Designing a nanobody against a Paenibacillus BIG2 domain-containing protein

The target is a BIG2 domain-containing protein from Paenibacillus, possibly a single domain of it. Its binding site lies mainly on beta strands, which offer side chains to pack against and backbone groups for hydrogen bonding.

Target sequence: MRNHGKKKITVGVEDTRTLRIPLKPGLSVLKCISGNAEVLECTHDRTTVSITGLRPGVTTVCVIIGANGRPAMQLVYAVRVVEQDEE

The binder is a nanobody of 122 residues that starts as: QVQLQESGGGLVQAGGSLRLSCAASGTLDSINIMGWYRQAPGKEREFVATINRIGYAIYADSVKGRFTISRDNAKNTVYLQMNSLKPEDTAVYYCAVNEGGVFMLDGKPDYWGQGTQVTVSS

Modelled complex:
């Protein structure tokens, strides 16, 4: 098995979804990167990534994981931002 | 299924430059990571550089500042610009592609190219 499958997320405009990242001991989230800052933004701490929807669209969030600033692993999420139904 | 075609290898003097290319074809609906690995005779294949679909690059420490990876998503092509080449850069360079959402830098990508020889003479 060459990979762990594809990762997909849906988030509403003006919503934030926080993901707890499964980490092996000694690893942490080093960086999260939005593929389109107009569609969504992301922030992180050592173990979580928070994705905030800004505008409807589809883009990517990349999460860089490693130790002592040295990357070891990447996660790639396909993220769809959707309008809120109650609006 | 993805097929990979490398080009650009060759013989070069130390201090010189080469540019490798690798075009991916086939079922291409989610190429998340493209990259380069290399294997010198008698050694294990080692990570050189990757670039993800949004353009974020990661380099092995041994090549930082000398090598630049880039990709053209419209052509599904990855490039490796290799400057200030050293004899220790001599290896077969392999293109690598990963479609999945999780990628270990020291792991196996979904697809490998056949490799292109780079030889750096002193």
């Amino acid at each position: 098995m060459r990979n762990h499958g594809k990762k997909k997320i849906t988030v509403g405009v003006e919503d934030t979804r926080t993901l707890r990242i499964p980490l092996k001991p000694g690893l942490s989230v080093l960086k999260c990167i939005s593929g389109n800052a107009e569609v969504l933004e992301c922030t992180h701490d050592r173990t979580t990534v928070s994705i905030t929807g800004l505008r409807p669209g589809v883009t990517t969030v990349c999460v860089i994981i490693g130790a002592n600033g040295r990357p070891a692993m990447q996660l790639v999420y396909a993220v769809r931002v959707v309008e809120q139904d109650e609006e | 299924q993805v097929q990979l075609q490398e080009s650009g290898g060759g013989l070069v003097q130390a201090g010189g430059s080469l540019r490798l290319s690798c075009a991916a074809s086939g079922t291409l609906d989610s190429i998340n990571i493209m990259g380069w690995y290399r294997q010198a005779p008698g050694k294990e294949r080692e990570f050189v550089a990757t670039i993800n679909r949004i353009g974020y690059a990661i380099y092995a420490d041994s090549v930082k500042g000398r090598f630049t990876i880039s990709r053209d998503n419209a052509k599904n092509t990855v490039y490796l610009q290799m400057n200030s080449l050293k004899p220790e850069d001599t290896a077969v360079y392999y293109c690598a592609v990963n479609e999945g959402g999780v990628f270990m830098l020291d792991g196996k990508p979904d697809y490998w190219g056949q490799g292109t020889q780079v030889t750096v003479s002193s």

Numbering runs sequentially along each chain and follows no antibody scheme. All structures and binding effects here are computed, not measured, and may be mistaken.

At the start, the binder's CDR3 loop lies along a target strand, with Gly101, Phe103 and Leu105 making backbone hydrogen bonds to target Val76, Gln74 and Ala72. CDR2 covers a neighbouring patch around target Ile33, Thr60 and Cys62, while CDR1 touches target Gln74 and Val76. Each design is made from, and compared with, the best one so far, called the template.

1. Aspartate in place of binder Pro109 is predicted to weaken binding greatly. This CDR3 proline has no steady contact with the target, yet without it no reliable bound pose emerges. Direct contacts do not explain the loss. Proline restricts the backbone, so it may help hold the loop in shape.

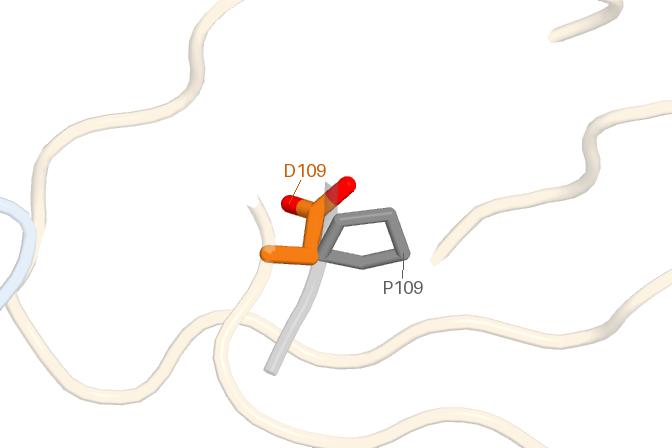
Aspartate in place of Pro109, with the old side chain gray and the new one orange; target residues, blue in close-ups, are too distant to appear here. Only one of the repeated predictions is pictured each time, with dashes for its possible hydrogen bonds; some don't hold up in repeat predictions, and the text doesn't count them.

2. The bottom line on leucine in place of binder Ile54, with alanine in place of Asn98, is much poorer predicted binding. Isoleucine lies against target Ile33, Gly35, Thr60 and Cys62, whereas leucine reaches only Ile33 and Gly35. Binder Asn52 also loses its contact with Cys62. The branching of the side chain may matter, although position 98, which has no steady target contact in either form, could act through loop shape.

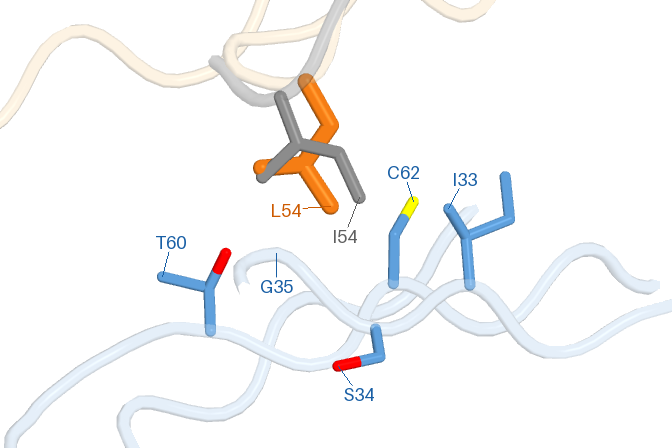
Leucine in place of Ile54, beside target Ile33, Gly35, Thr60 and Cys62.

3. With histidine in place of binder Ile33, modelled affinity appears far lower than the template's. Histidine still rests on target Gln74 and adds a hydrogen bond to it, but binder Asn52, Arg53 and Tyr56 lose their contacts with target Cys62, Thr60 and Lys31, respectively. The polar ring seems to gain its bond at the cost of unseating CDR2.

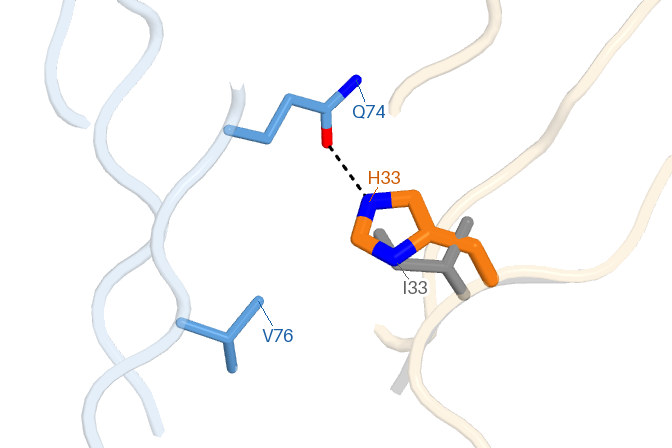
Histidine in place of binder Ile33, beside target Gln74 and Val76.

4. Once aspartate stands in place of Asn52 and leucine in place of Arg53, the binder is expected to grip far more loosely than the template. Asn52 had touched target Cys62 and hydrogen-bonded to Gln74, and Arg53 had leaned on target Thr60; the variant cannot be placed with confidence. Aspartate lacks asparagine's hydrogen-bond donor and brings a charge that is costly to bury. That is a plausible cause, but the two replacements are not separated.

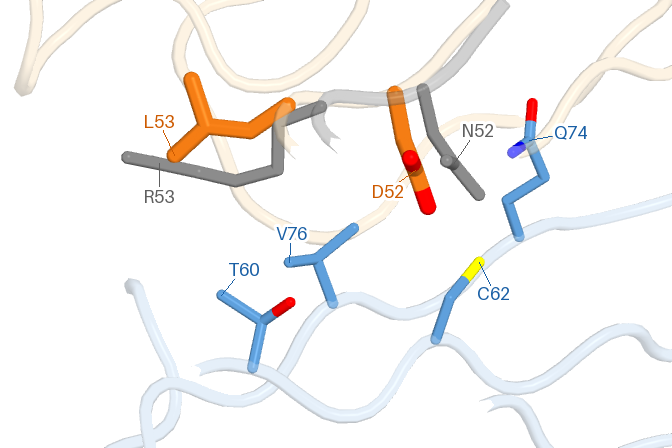
Aspartate in place of Asn52 and leucine in place of Arg53, near target Thr60, Cys62, Gln74 and Val76.

5. Should the binder carry threonine in place of Asn52 and tyrosine in place of Gly101, its predicted affinity falls sharply. In the template, Asn52 bonds to target Gln74 and the Gly101 backbone pairs with target Gly5 and Val76. The variant has no dependable pose. Threonine may be too short to reach Gln74, or the tyrosine ring may obstruct the close approach of the backbones.

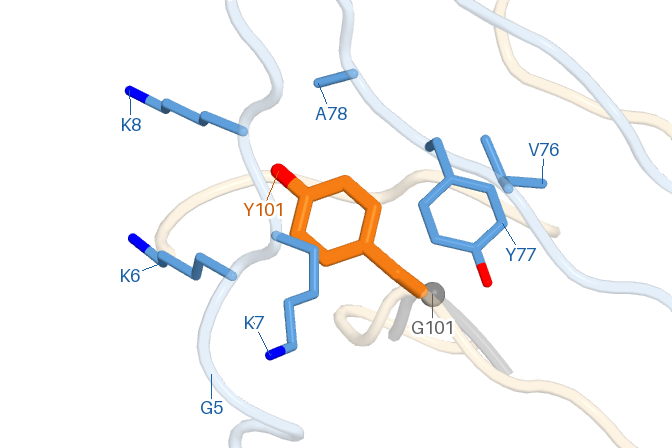
Tyrosine in place of Gly101, near target Gly5, Lys6, Lys7 and Val76.

6. Leucine in place of binder Tyr56, with arginine in place of Asp110, is expected to weaken binding severely. Tyr56 had spread across target Lys31, Ile33 and Ile64, while Asp110 had only grazed target Arg2. No convincing complex is obtained after the change. Loss of the broad aromatic surface could be responsible, as could a positive charge brought near Arg2.

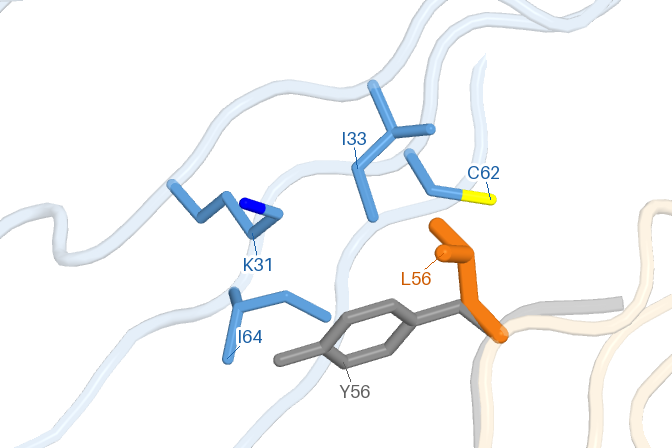
Leucine in place of Tyr56, overlaid on the template's pose, with target Lys31, Ile33, Cys62 and Ile64.

7. For valine in place of binder Arg53, the computed result is improved binding. Arginine had rested on target Thr60, and valine only brushes Thr60, Cys62 and Val76. Elsewhere, binder Ser30 and Glu99 gain backbone hydrogen bonds to target Lys6. A small, uncharged side chain may let the binder settle more comfortably on this uncharged patch. This design becomes the template.

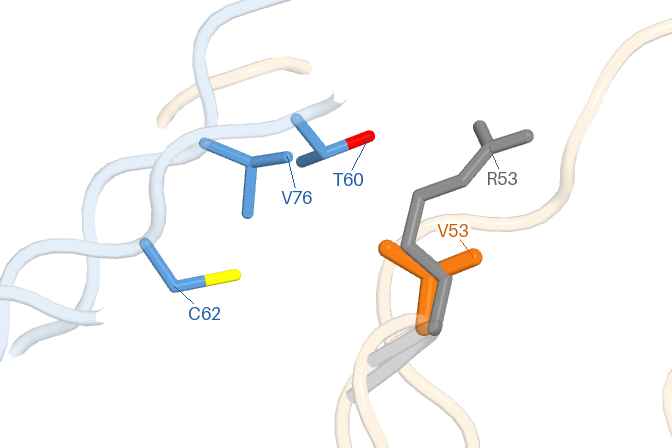
Valine in place of Arg53, beside target Thr60, Cys62 and Val76.

8. With asparagine in place of binder Ile33 and serine in place of Leu105, predicted affinity appears far below the template's. Each replacement trades packing for a hydrogen bond, asparagine to target Gln74 and serine to the backbone of target Ala72. Binder Asn52 shifts its packing from target Cys62 to Gln74, Ile54 leaves target Gly35, and Ser30 loses its bond to target Lys6. As in design 3, new polar bonds seem a poor exchange, perhaps because those groups bond just as well to water.

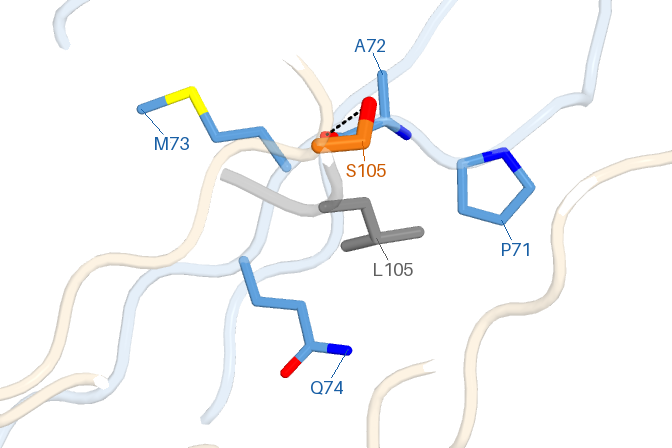
Serine in place of Leu105, beside target Pro71, Ala72, Met73 and Gln74.

9. Once serine stands in place of Met104, the binder is predicted to grip about as tightly as the template. Methionine had lain against target Met73, while serine only skims Ala72 and Met73. The backbone bonds from binder Ser30 and Glu99 to target Lys6 go, though Ser30 finds another hydrogen bond to it. A long side chain at 104 therefore seems dispensable. The replacement is not carried forward.

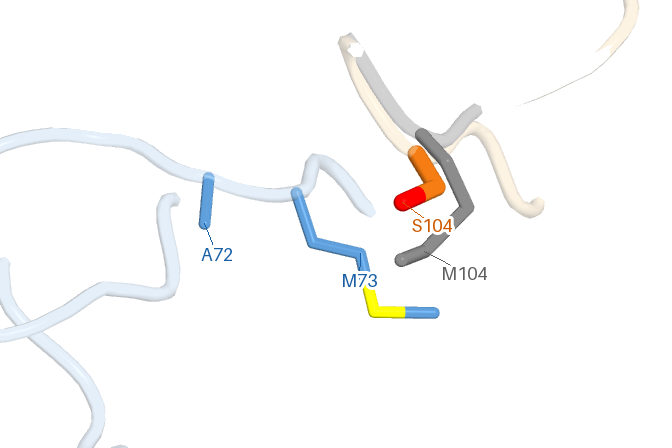
Serine in place of Met104, beside target Ala72 and Met73.

10. Should the binder carry tyrosine in place of Leu105 and tryptophan in place of Tyr111, its affinity is expected to fall. Tyr105 keeps the contacts with target Ala72 and extends over Pro71 and Met73. However, Tyr111 touches and hydrogen-bonds to target Arg2 in the current template, and tryptophan finds no steady partner. Binder Ser30, Ile33 and Asn52 also lose contacts with target Lys6, Gln74 and Cys62, respectively. These losses may outweigh the wider coverage at 105.

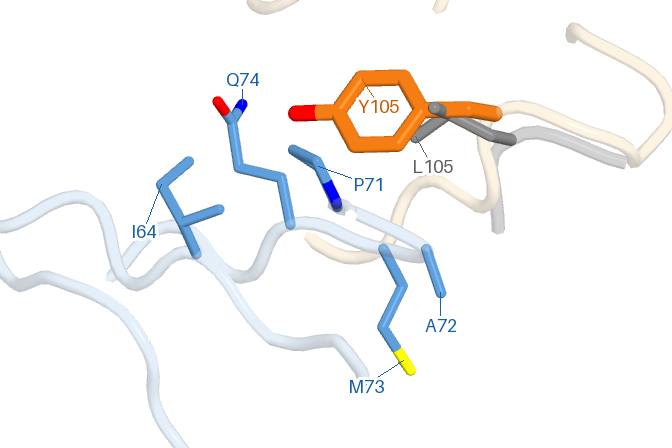
Tyrosine in place of Leu105, near target Ile64, Pro71, Ala72 and Met73.

11. The prediction for histidine in place of binder Tyr56, with alanine in place of Gly101, is that binding weakens. Histidine keeps tyrosine's contacts with target Lys31, Ile33 and Ile64. Alanine retains the backbone bond to target Val76 and touches Lys6 and Lys7, but gives up the bond to Gly5, while binder Ser30 and Glu99 lose theirs to Lys6. The added methyl group may nudge the target's N-terminal segment aside, though the smaller ring at 56 could also contribute.

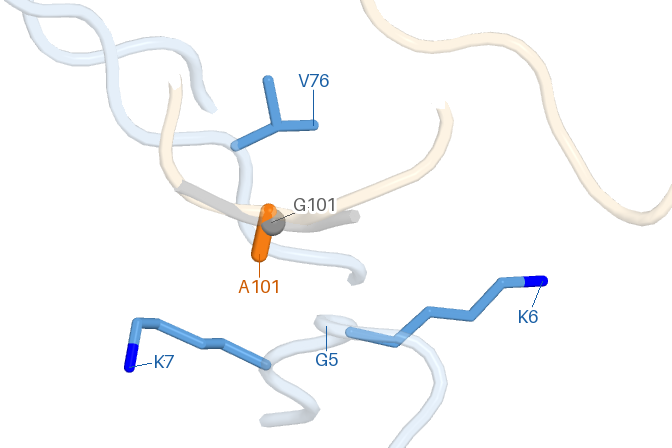
Alanine in place of Gly101, beside target Gly5, Lys6, Lys7 and Val76.

12. The bottom line on threonine in place of binder Ile31, with valine in place of Met104, is improved predicted binding. Ile31 had no lasting contact, whereas threonine lies against target Val76, Tyr77 and Ala78. Valine preserves the contact with target Met73. Binder Ile33 and Asn52 now reach target Val76 and Phe103 meets target Gln74, although Ser30 parts from target Lys6, Asn32 from Val76 and Asn52 from Cys62. Fuller coverage of the strand probably explains the gain, but neither replacement can be credited alone. This design, which retains Val53, becomes the template.

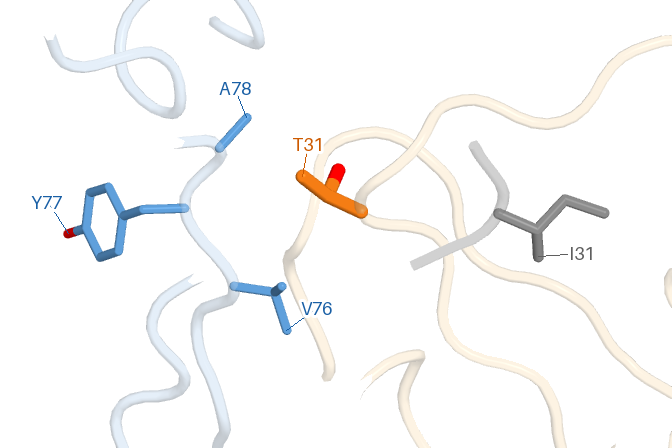
Threonine in place of Ile31, with the two binders superimposed beside target Val76, Tyr77 and Ala78.

13. With threonine in place of binder Gly101, computed affinity appears much lower than the template's. The backbone bond to target Val76 survives, and binder Leu105 picks up target Pro71. Yet binder Asn52, Ile54 and Phe103 lose their packing against target Val76, Val61 and Gln74, respectively. This replacement is made alone, which suggests that a side chain at 101 disturbs the fit well beyond its own position.

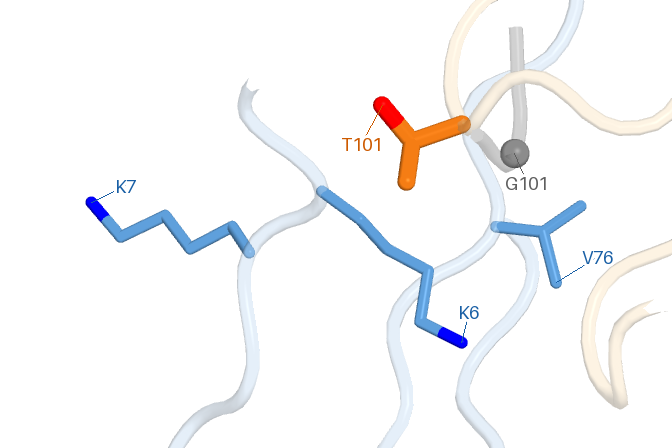
Threonine in place of Gly101, beside target Lys6, Lys7 and Val76.

14. Once glutamate stands in place of Gly101 and alanine in place of Phe103, the modelled binder grips more loosely than the template. Glutamate forms a salt bridge with target Lys7 and touches Met73 and Leu75, but the backbone bond to target Val76 passes to binder Gly100. Alanine loses the backbone bond and packing at target Gln74, and binder Val102 leaves Leu75. CDR3 seems to slip along the strand, a cost that the salt bridge and new Gln74 contacts from binder Thr50 and Ile58 apparently do not repay.

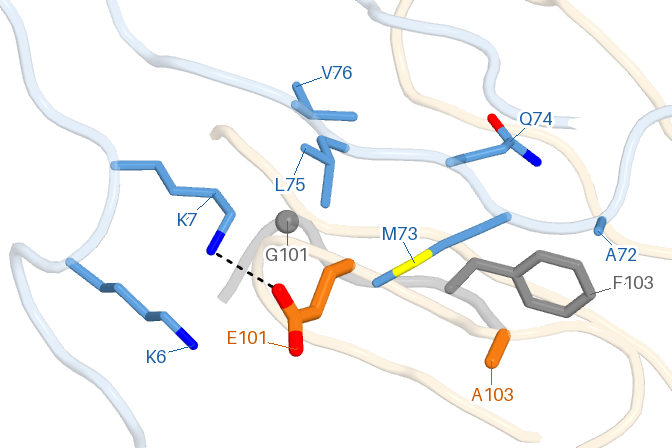
Glutamate in place of Gly101 and alanine in place of Phe103, near target Lys7 and Ala72 through Val76.

15. Should the binder carry proline in place of Ile54 and methionine in place of Leu105, its predicted affinity drops. In the template, Ile54 spans target Ile33, Gly35, Thr60, Val61 and Cys62; proline touches only Gly35. Methionine keeps the contacts with target Ala72 and adds Pro71, while binder Asn52 loses target Val76. The uncovered patch beneath 54 is the likelier cause, though it is not isolated here.

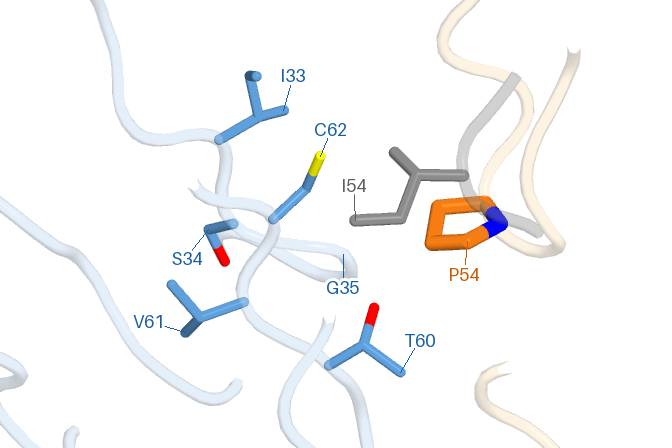
Proline in place of Ile54, beside target Ile33, Gly35, Thr60, Val61 and Cys62.

16. Arginine in place of binder Gly101 is predicted to weaken binding greatly. It touches target Gly5 and keeps the backbone bond to Val76, but binder Asn52, Ile54 and Phe103 lose the same packing as in design 13. When side chains as different as threonine and arginine have the same effect, the likely requirement is glycine's small size or backbone freedom.

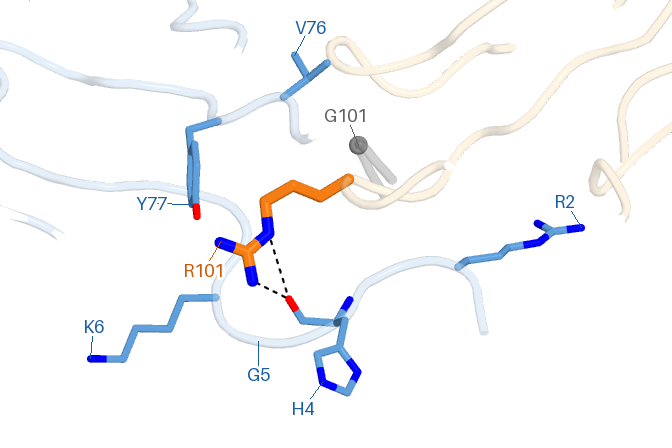
Arginine in place of Gly101, near target Arg2, Gly5, Lys6 and Val76.

17. For tyrosine in place of binder Ile54, the computed result is much poorer binding. The ring touches target Gly35 and Thr60 but misses Ile33, Val61 and Cys62. Binder Thr31, Asn52 and Phe103 also lose packing against target Tyr77, Val76 and Gln74, respectively. Taken with the leucine and proline variants, this suggests that the patch selects for isoleucine's shape more than for bulk or hydrophobicity alone.

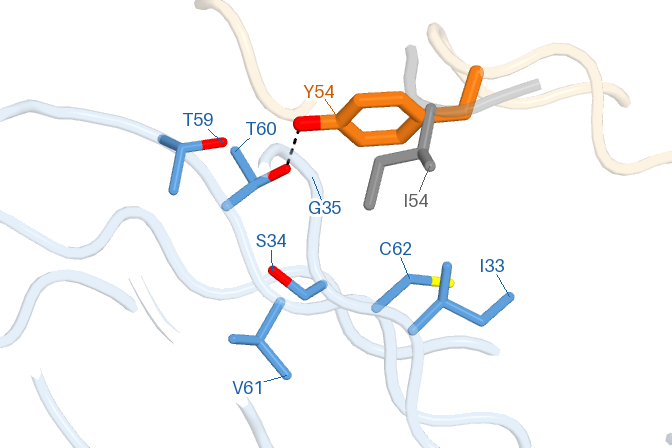
Tyrosine in place of Ile54, beside target Ile33, Gly35, Thr60, Val61 and Cys62.

The best overall is design 12, with threonine in place of Ile31, valine in place of Arg53 and valine in place of Met104. It is predicted to bind far better than the starting nanobody, and its interface is modelled with confidence.

Final sequence: QVQLQESGGGLVQAGGSLRLSCAASGTLDSTNIMGWYRQAPGKEREFVATINVIGYAIYADSVKGRFTISRDNAKNTVYLQMNSLKPEDTAVYYCAVNEGGVFVLDGKPDYWGQGTQVTVSS

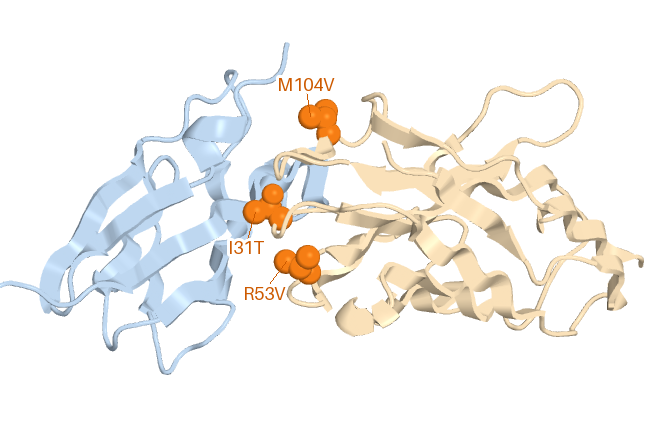
The whole final complex, with the target pale blue, the binder pale orange and the side chains that differ from the start as orange spheres.

The predictions favor a binder whose CDR3 pairs with the target strand from Ala72 to Val76, through the backbones of Gly101, Phe103 and Leu105, with Val102 against target Leu75. Glycine is preferred at 101, where every design with a side chain fares worse. Position 104 is more tolerant, accepting methionine, serine or valine opposite target Met73.

In CDR2, they favor Asn52 bonding to target Gln74, a small nonpolar valine at 53, isoleucine at 54 to cover the patch around target Gly35 and Cys62, and Tyr56 over target Ile33 and Ile64. In CDR1, they favor threonine at 31 beside target Val76 to Ala78, and nonpolar isoleucine at 33. Binder Ile58 on target Pro71 and a salt bridge from framework Asp61 to target Arg70 complete the modelled interface, though neither is varied, and the preferences at 31, 52, 56, 103 and 105 rest on paired replacements. The predictions argue against removing binder Pro109, exchanging nonpolar packing for hydrogen bonds, and adding a local contact that pulls the neighbouring loops out of place.